The target was desulfoferrodoxin from the Terrabacteria group.

Target sequence: MQKLDLFKCDVCGNIIQTIIIGGGELVCCGQPMNRLEIKTKEDAMLEKHVPIFTKTEDGKDEIRVGEVLHPMKEEHHIVFIEAISEDKNNMQLKYLHSDEEPKMIFNKTSEKMIARELCNIHGLWEGEND

Starting nanobody, numbered sequentially along the chain: QVQLQESGGGLVQAGGSLRLSCAASGRTFSRYAMGWFRQAPGKEREFVAAIRPGGAFTKYVDSVKGRFTISRDNSKNTVYLEMNSLKPEDTAVYYCGALRKDSITLTSDEAYAYWGQGTQVTVSS

Folding the sequences together gives this model.
């Protein structure tokens, strides 16, 4: 268990993110919560899921999902995007609705940054800037 | 792997009731969220009801709320759909599905990894 890990209760569907690691077991609905597995570029659906660091037309830092924009439909969409500093001391999260583009303007807080996104069908994906 | 088989479909008069069953093969049934979907001729498969593991958390499409009840019996590896006050627009092939490990939504057919062959429900006026 590490800071900012995401956990899911398979009984009720609650998803939580760790803020402070106290060393205990996370329990929801009478059973241990399961850590969401982070996916990367090794899967066949990578071009639509791996978050990409880019710039807006007016030069702001932006994360988009992904190299090919992910569809945003009520039944299938990106739920949120996170921008995380390399040391995990700064995190920015944007919730997305299905009527929005899968994009997040963020503040760059370290030279190397990590982006994560959660697809309501295909789970948790991660990418990094160069 | 999970194999799913629906049963209990048939012909019924409007206002009547049916109980669908979905029998699962496999020892991990109790770990899956389960759903019922239906498909009328010429239409896409649509969400009807879902139930999470443990049985306490359910979700229904608005058109069936108060008429349909989803339940599960993990000792029998079976999920049920009790359908009351049936209407002609409920006529469809009903499919049972088991949720993908990675999915967080219950209401998209893309969220389900395993499907049964379906059972026909026909509601006459």
């Amino acid at each position: 268990m590490q800071k900012l890990d995401l956990f899911k209760c398979d009984v009720c569907g609650n998803i939580i993110q760790t803020i402070i690691i106290g060393g205990g077991e996370l329990v929801c609905c009478g059973q241990p919560m399961n850590r969401l597995e982070i996916k990367t570029k090794e899967d066949a659906m990578l071009e639509k899921h791996v978050p990409i660091f880019t710039k807006t037309e007016d030069g702001k830092d932006e994360i988009r999902v992904g190299e090919v924009l992910h569809p945003m439909k009520e039944e299938h969409h990106i739920v949120f995007i996170e921008a995380i500093s390399e040391d995990k001391n700064n995190m920015q999260l944007k919730y997305l609705h299905s009527d929005e583009e899968p994009k997040m303007i963020f503040n760059k807080t370290s030279e190397k940054m990590i982006a994560r996104e959660l697809c309501n069908i295909h789970g948790l994906w991660e990418g990094e800037n160069d | 792997q999970v194999q799913l088989q629906e049963s209990g479909g048939g012909l019924v008069q409007a206002g009547g009731s049916l109980r669908l069953s979905c029998a699962a093969s496999g020892r991990t049934f109790s770990r899956y969220a389960m759903g019922w979907f239906r498909q009328a001729p010429g239409k896409e498969r649509e969400f009807v009801a879902a139930i999470r593991p443990g049985g306490a958390f359910t979700k229904y499409v608005d058109s069936v709320k108060g008429r349909f009840t989803i339940s599960r019996d993990n000792s029998k590896n079976t999920v049920y759909l009790e359908m009351n006050s049936l209407k002609p627009e409920d006529t469809a092939v009903y499919y049972c599905g088991a949720l993908r490990k990675d999915s967080i939504t219950l209401t998209s057919d893309e969220a389900y990894a395993y499907w049964g062959q379906g059972t026909q429900v026909t509601v006459s006026s």

All structures and binding effects described here were predicted computationally, and none was measured.

## Candidate 1: position 105

For the p.Thr105Gly variant, the predicted strength of binding shrank. In the starting nanobody, Thr105 of CDR3 formed a backbone-to-backbone hydrogen bond with target Asn120 and rested against Asn120 and Ile121. The variant could not be placed on the target with confidence. Glycine may have cost both side-chain packing and loop rigidity. The starting design remained the reference.

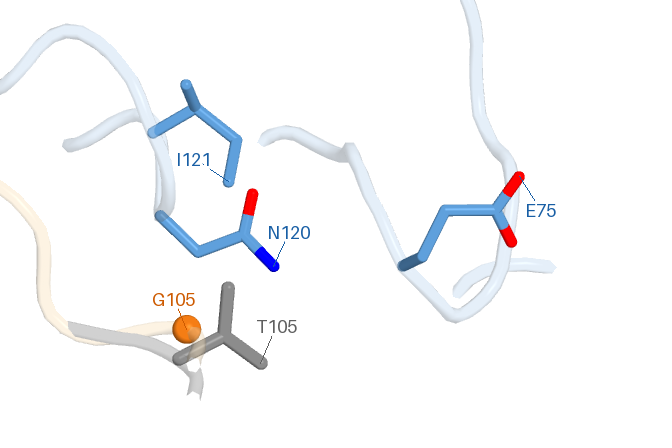
Close-up of p.Thr105Gly, with the old side chain in gray, the new residue in orange and target Glu75, Asn120 and Ile121 in blue. Only one of the repeated predictions is pictured each time, with dashes for its possible hydrogen bonds; some don't hold up in repeat predictions, and the text doesn't count them.

## Candidate 2: position 111

With the binder carrying p.Ala111Gly, its affinity for the target was predicted to fall. Ala111, in CDR3, only grazed target Ile121, and the glycine variant had no reliable pose. So light a contact explained little, though added loop flexibility may have mattered. The mutation was dropped.

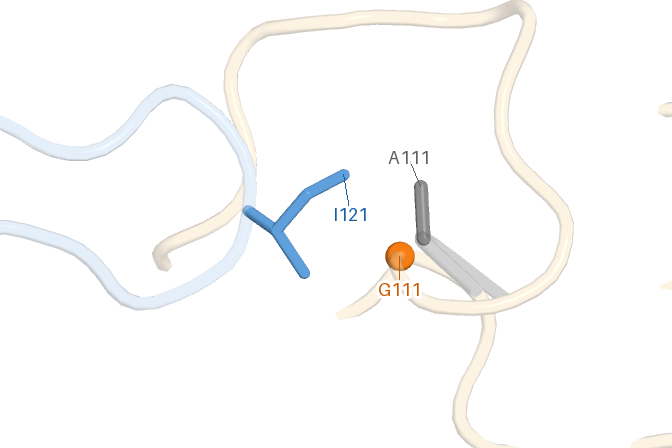
Close-up of p.Ala111Gly beside target Ile121.

## Candidate 3: positions 103 and 110

The predicted affinity for p.Ser103Thr/p.Glu110Asp was compromised. Both CDR3 residues had lain against target Ile121. Ser103 also hydrogen-bonded to that residue's backbone and, through its own backbone, to target Lys8, while Glu110 hydrogen-bonded to target His76. No dependable pose emerged for the pair. Threonine's extra methyl or aspartate's shorter reach could each have been responsible, and neither was kept.

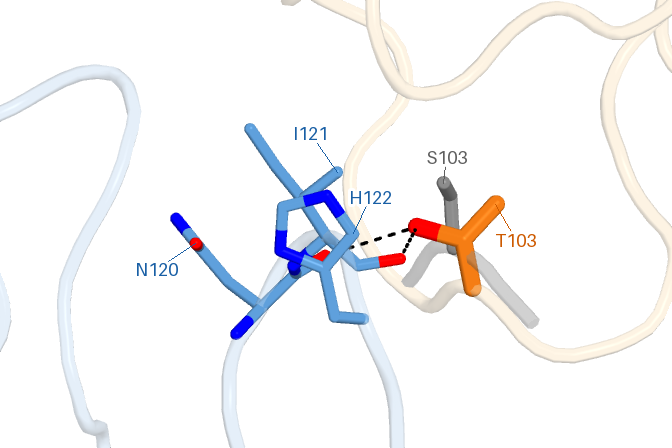
Close-up of p.Ser103Thr with target Asn120, Ile121 and His122.

## Candidate 4: positions 102 and 111

Modelled affinity following p.Asp102Asn/p.Ala111Ser turned out lower. In CDR3, Asp102 had formed a salt bridge with target Lys39, and Ala111 had brushed target Ile121. The variant's placement was uncertain. Neutral asparagine cannot form a salt bridge, which offered a likely reason, but the serine could not be ruled out. The reference stayed as it was.

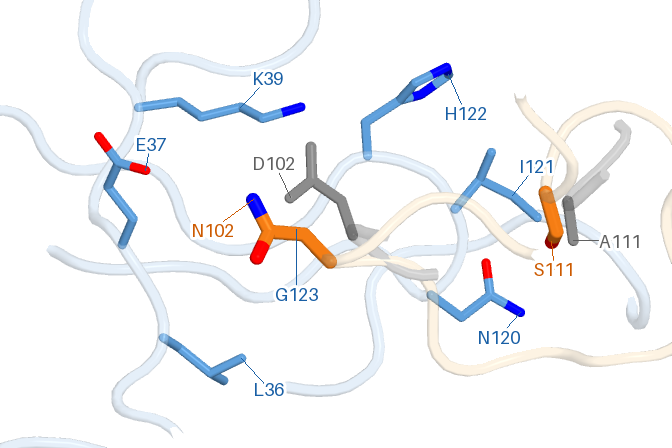
Close-up of p.Asp102Asn/p.Ala111Ser with target residues including Lys39, Asn120, Ile121 and His122.

## Candidate 5: position 57

For the p.Phe57Glu variant, the computed strength of binding declined. The ring of Phe57, in CDR2, had covered target Val11, Cys12 and Cys29, and the glutamate variant found no convincing pose. A charged carboxylate was probably a poor partner for this largely nonpolar patch. Phenylalanine stayed.

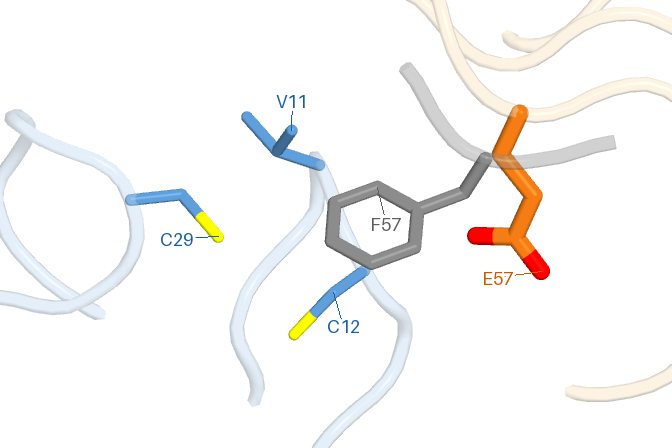
Close-up of p.Phe57Glu with target Val11, Cys12 and Cys29.

## Candidate 6: position 53

When the binder carried p.Pro53Tyr, its predicted affinity for the target rose. Pro53, in CDR2, had touched only target Asp10, whereas tyrosine also reached Val11 and Gln31. The wider contact may have helped, as may freeing the backbone from proline's ring. This candidate became the reference.

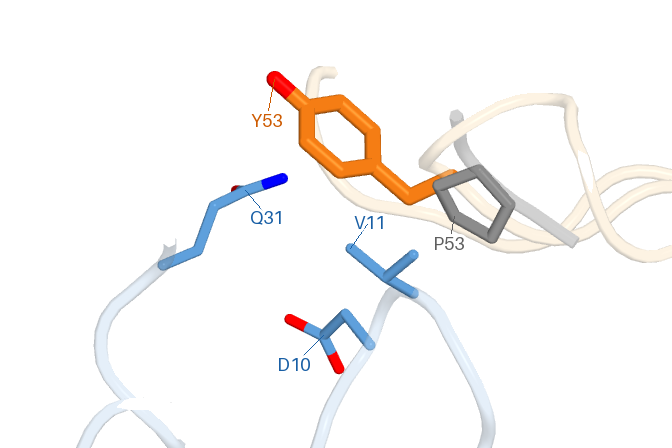
Close-up of p.Pro53Tyr with target Asp10, Val11 and Gln31.

## Candidate 7: position 53

For p.Tyr53Leu, the predicted affinity was improved. Leucine still lay against target Asp10 and Val11 but gave up Gln31, and binder Arg52 lost its packing against target Gly13. The contacts therefore did not explain the gain, though it suggested that neither an aromatic ring nor the reach to Gln31 was needed. Leu53 was carried forward in the new reference.

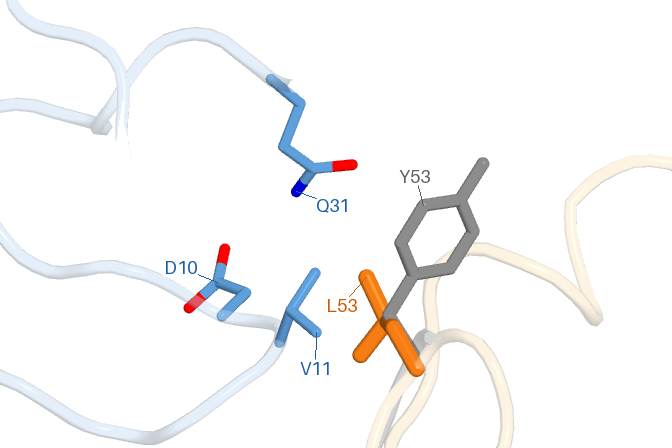
Close-up of p.Tyr53Leu with target Asp10, Val11 and Gln31.

## Candidate 8: position 105

Computed affinity following p.Thr105Gly, now on the Leu53 reference, came out lower. Glycine kept the backbone hydrogen bond to target Asn120 but lost threonine's packing against it. Nearby, the hydrogen bond from binder Ser103 shifted from the backbone of target Ile121 to that of Asn120, and binder Glu110 no longer rested on Ile121. Threonine thus seemed to help seat the surrounding loop, and it was retained.

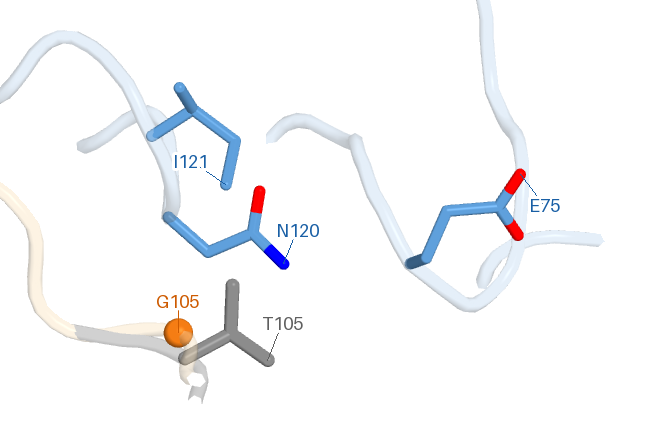
Close-up of p.Thr105Gly with target Glu75, Asn120 and Ile121.

## Candidate 9: positions 53 and 55

For the p.Leu53Tyr/p.Gly55Glu variant, the predicted strength of binding persisted at about the same level. Tyrosine touched target Val11 but lost leucine's contact with Asp10, which binder Arg31 now met. Binder Arg52 gained a hydrogen bond to the backbone of target Cys12 and packing against Gly13. Position 55, also in CDR2, made no lasting contact as either glycine or glutamate. Gains and losses may have cancelled, and the Leu53 reference stood.

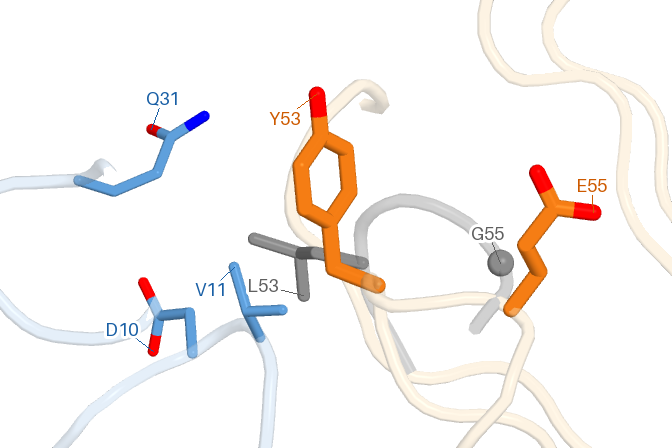
Close-up of p.Leu53Tyr/p.Gly55Glu with target Asp10, Val11 and Gln31.

## Candidate 10: positions 53 and 100

With p.Leu53Val/p.Arg100Lys in the binder, its affinity for the target was predicted to rise. The smaller valine kept the contact with target Asp10 and let go of Val11. In CDR3, Arg100 had sat close to the likewise positive target Lys39, whereas Lys100 no longer did and just skimmed target Ile121 and His122. Binder Arg52 also regained its hydrogen bond to the backbone of target Cys12. Eased repulsion and a better-seated CDR2 were both plausible, so neither mutation could be credited alone. Both entered the new reference.

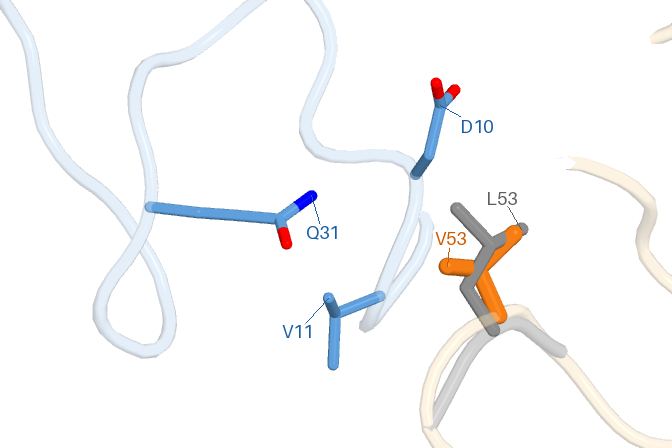
Close-up of p.Leu53Val with target Asp10, Val11 and Gln31.

## Candidate 11: position 102

The modelled affinity for p.Asp102Lys was severely compromised. Lysine preserved aspartate's packing against target His122, but the salt bridge with target Lys39 gave way to a close approach of like charges. Binder Glu110 also lost its packing against target His76. Turning attraction into repulsion most likely accounted for the drop, and Asp102 was kept.

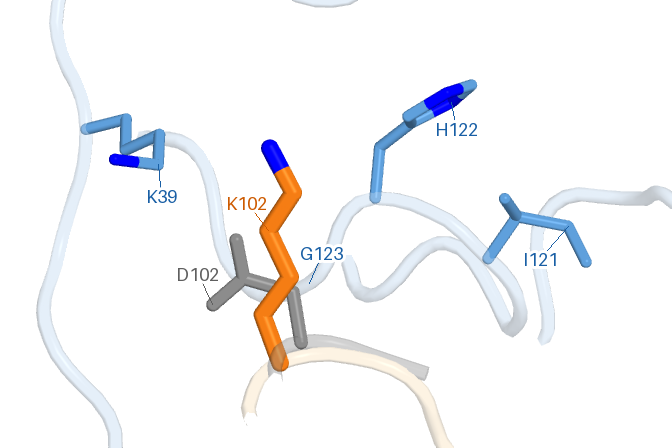
Close-up of p.Asp102Lys with target Lys39, Ile121, His122 and Gly123.

## Candidate 12: position 57

Predicted affinity following p.Phe57Leu turned out much lower. Where phenylalanine had spanned target Val11, Cys12 and Cys29, leucine reached only Cys12. Binder Arg52 was no longer near the positive target Lys8, but any relief was evidently too little. Taken with the glutamate result, this suggested that the patch needed a broad ring as well as nonpolar character. The reference was unchanged.

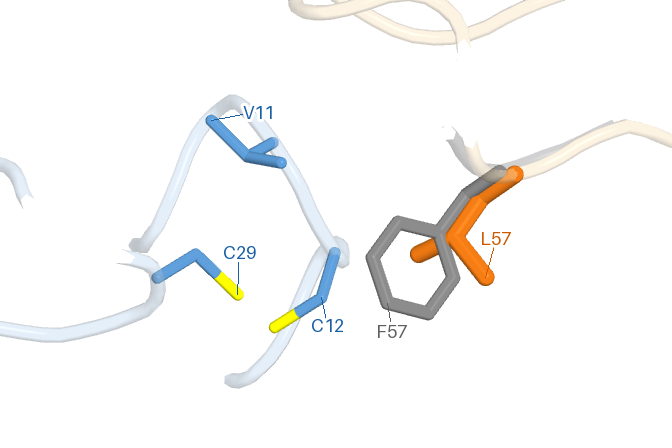
Close-up of p.Phe57Leu with target Val11, Cys12 and Cys29.

## Candidate 13: position 53

For the p.Val53Pro variant, which restored the starting residue while keeping Lys100, the predicted strength of binding shrank sharply. Proline touched target Asp10 just as valine had, so the local contact did not explain the loss. Farther off, binder Asp102 and Glu110 lost their packing against target His122 and His76, respectively. Proline's constrained backbone may have altered how the whole nanobody sat. Val53 remained.

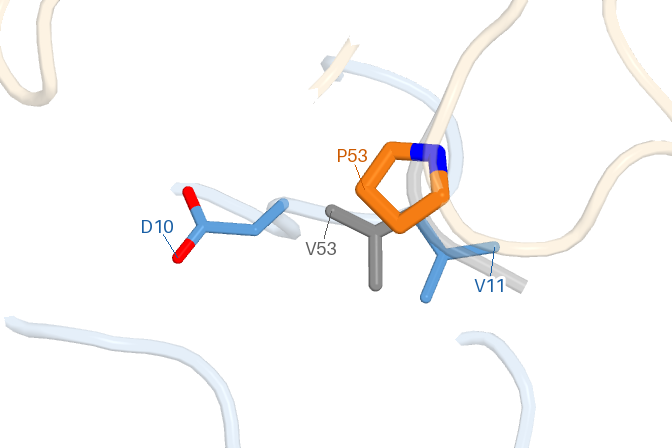
Close-up of p.Val53Pro with target Asp10 and Val11.

## Candidate 14: position 103

Once the binder carried p.Ser103Lys, its computed affinity for the target fell steeply. Ser103 had nestled against target Ile121, hydrogen-bonding to that residue's backbone and to target Lys8. The lysine variant yielded no trustworthy pose. A long, positive side chain probably could not fit where the small hydroxyl had bonded, and the nearby target Lys8 may have repelled it. The mutation was not kept.

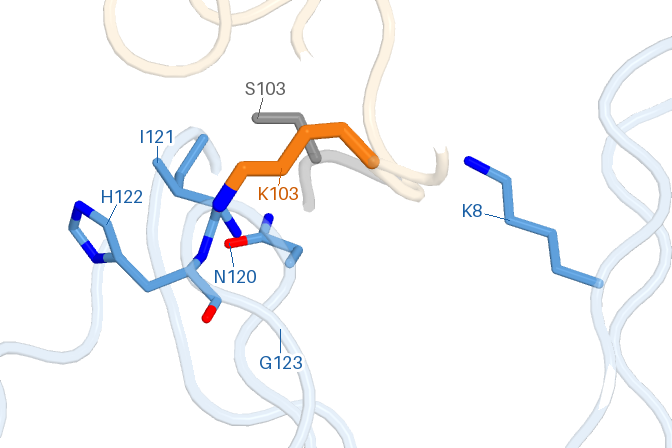
Close-up of p.Ser103Lys, laid onto the reference's pose, with target Lys8, Asn120, Ile121, His122 and Gly123.

## Candidate 15: positions 102 and 110

The predicted affinity for p.Asp102Gln/p.Glu110Asn was heavily compromised. Gln102 lay against target Lys39, His122 and Gly123 but lacked aspartate's salt bridge. Asn110 stayed on target Ile121 while losing glutamate's hydrogen bond and packing with His76. Binder Arg52 also lost its bond to the backbone of target Cys12. Neutral amides apparently could not stand in for the acidic pair, although each one's share was unknown. Both were discarded.

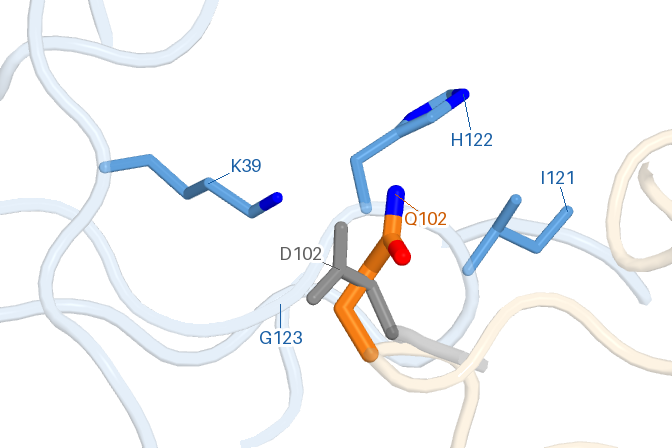
Close-up of p.Asp102Gln with target Lys39, Ile121, His122 and Gly123.

## Candidate 16: position 108

Modelled affinity following p.Ser108Ala turned out essentially unchanged. Ser108, in CDR3, had rested on target Glu75 and hydrogen-bonded to its backbone. Alanine kept only the packing, and binder Glu110 slipped off target Ile121. The serine's hydrogen bond seemed to add little, perhaps because water could replace it. The reference kept Ser108.

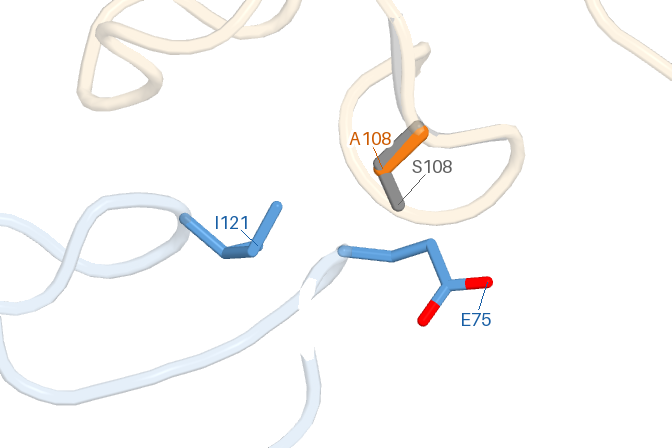
Close-up of p.Ser108Ala with target Glu75 and Ile121.

## Candidate 17: positions 104 and 111

For the p.Ile104Phe/p.Ala111Tyr variant, the computed strength of binding dropped greatly. Ile104, in CDR3, had fitted against target Ile15, Leu118 and Asn120 and shared a backbone hydrogen bond with Asn120, while Ala111 had only skimmed target Ile121. With both enlarged, the complex could not be modelled with confidence. Either ring might have crowded the interface, and neither was adopted.

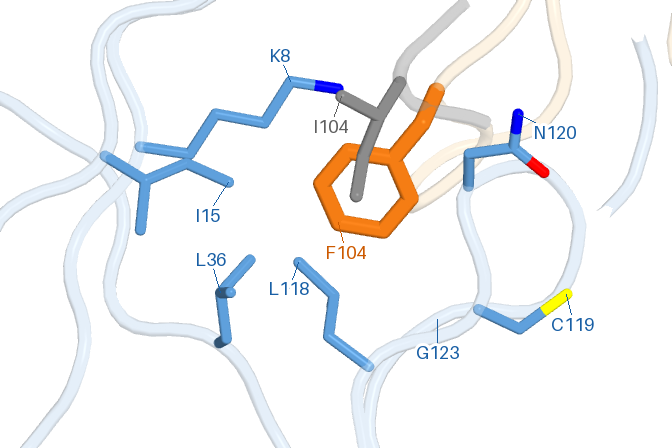
Close-up of p.Ile104Phe with target residues including Lys8, Ile15, Leu118 and Asn120.

## Final design

The best design overall was candidate 10, which differed from the start by p.Pro53Val/p.Arg100Lys. It was predicted to bind far better than the starting nanobody, and its modelled interface was of moderate confidence.

Final sequence: QVQLQESGGGLVQAGGSLRLSCAASGRTFSRYAMGWFRQAPGKEREFVAAIRVGGAFTKYVDSVKGRFTISRDNSKNTVYLEMNSLKPEDTAVYYCGALKKDSITLTSDEAYAYWGQGTQVTVSS

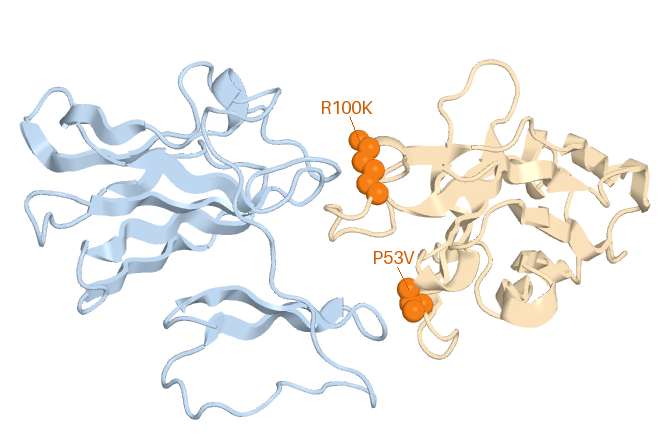
The whole final complex, with the target in pale blue, the binder in pale orange and the side chains that differ from the start as orange spheres.

## What the predictions favored

In CDR3, the predictions favored a negative charge at binder position 102, facing target Lys39, and a small serine at 103, bonding to the backbone of target Ile121. Ile104 and Thr105 held the binder's backbone against target Asn120, with the isoleucine covering target Ile15 and Leu118, and Glu110 reached target His76. The case for Ile104 and Glu110 rested on contacts and paired mutations alone. Position 108 accepted either serine or alanine.

In CDR2, they favored the broad ring of Phe57 over target Val11, Cys12 and Cys29, alongside Arg52, which bonded to the Cys12 backbone but was never varied. Position 53, beside target Asp10, did best with an aliphatic side chain: leucine, or valine when accompanied by Lys100.

The changes to avoid, by these predictions, were proline at binder position 53, leucine or glutamate at 57, lysine at 102 or 103, and glycine at 105 or 111. Neutral amides at 102, threonine at 103, shorter side chains at 110, serine at 111 and aromatic rings at 104 and 111 also fared poorly, though each was tried only as part of a pair.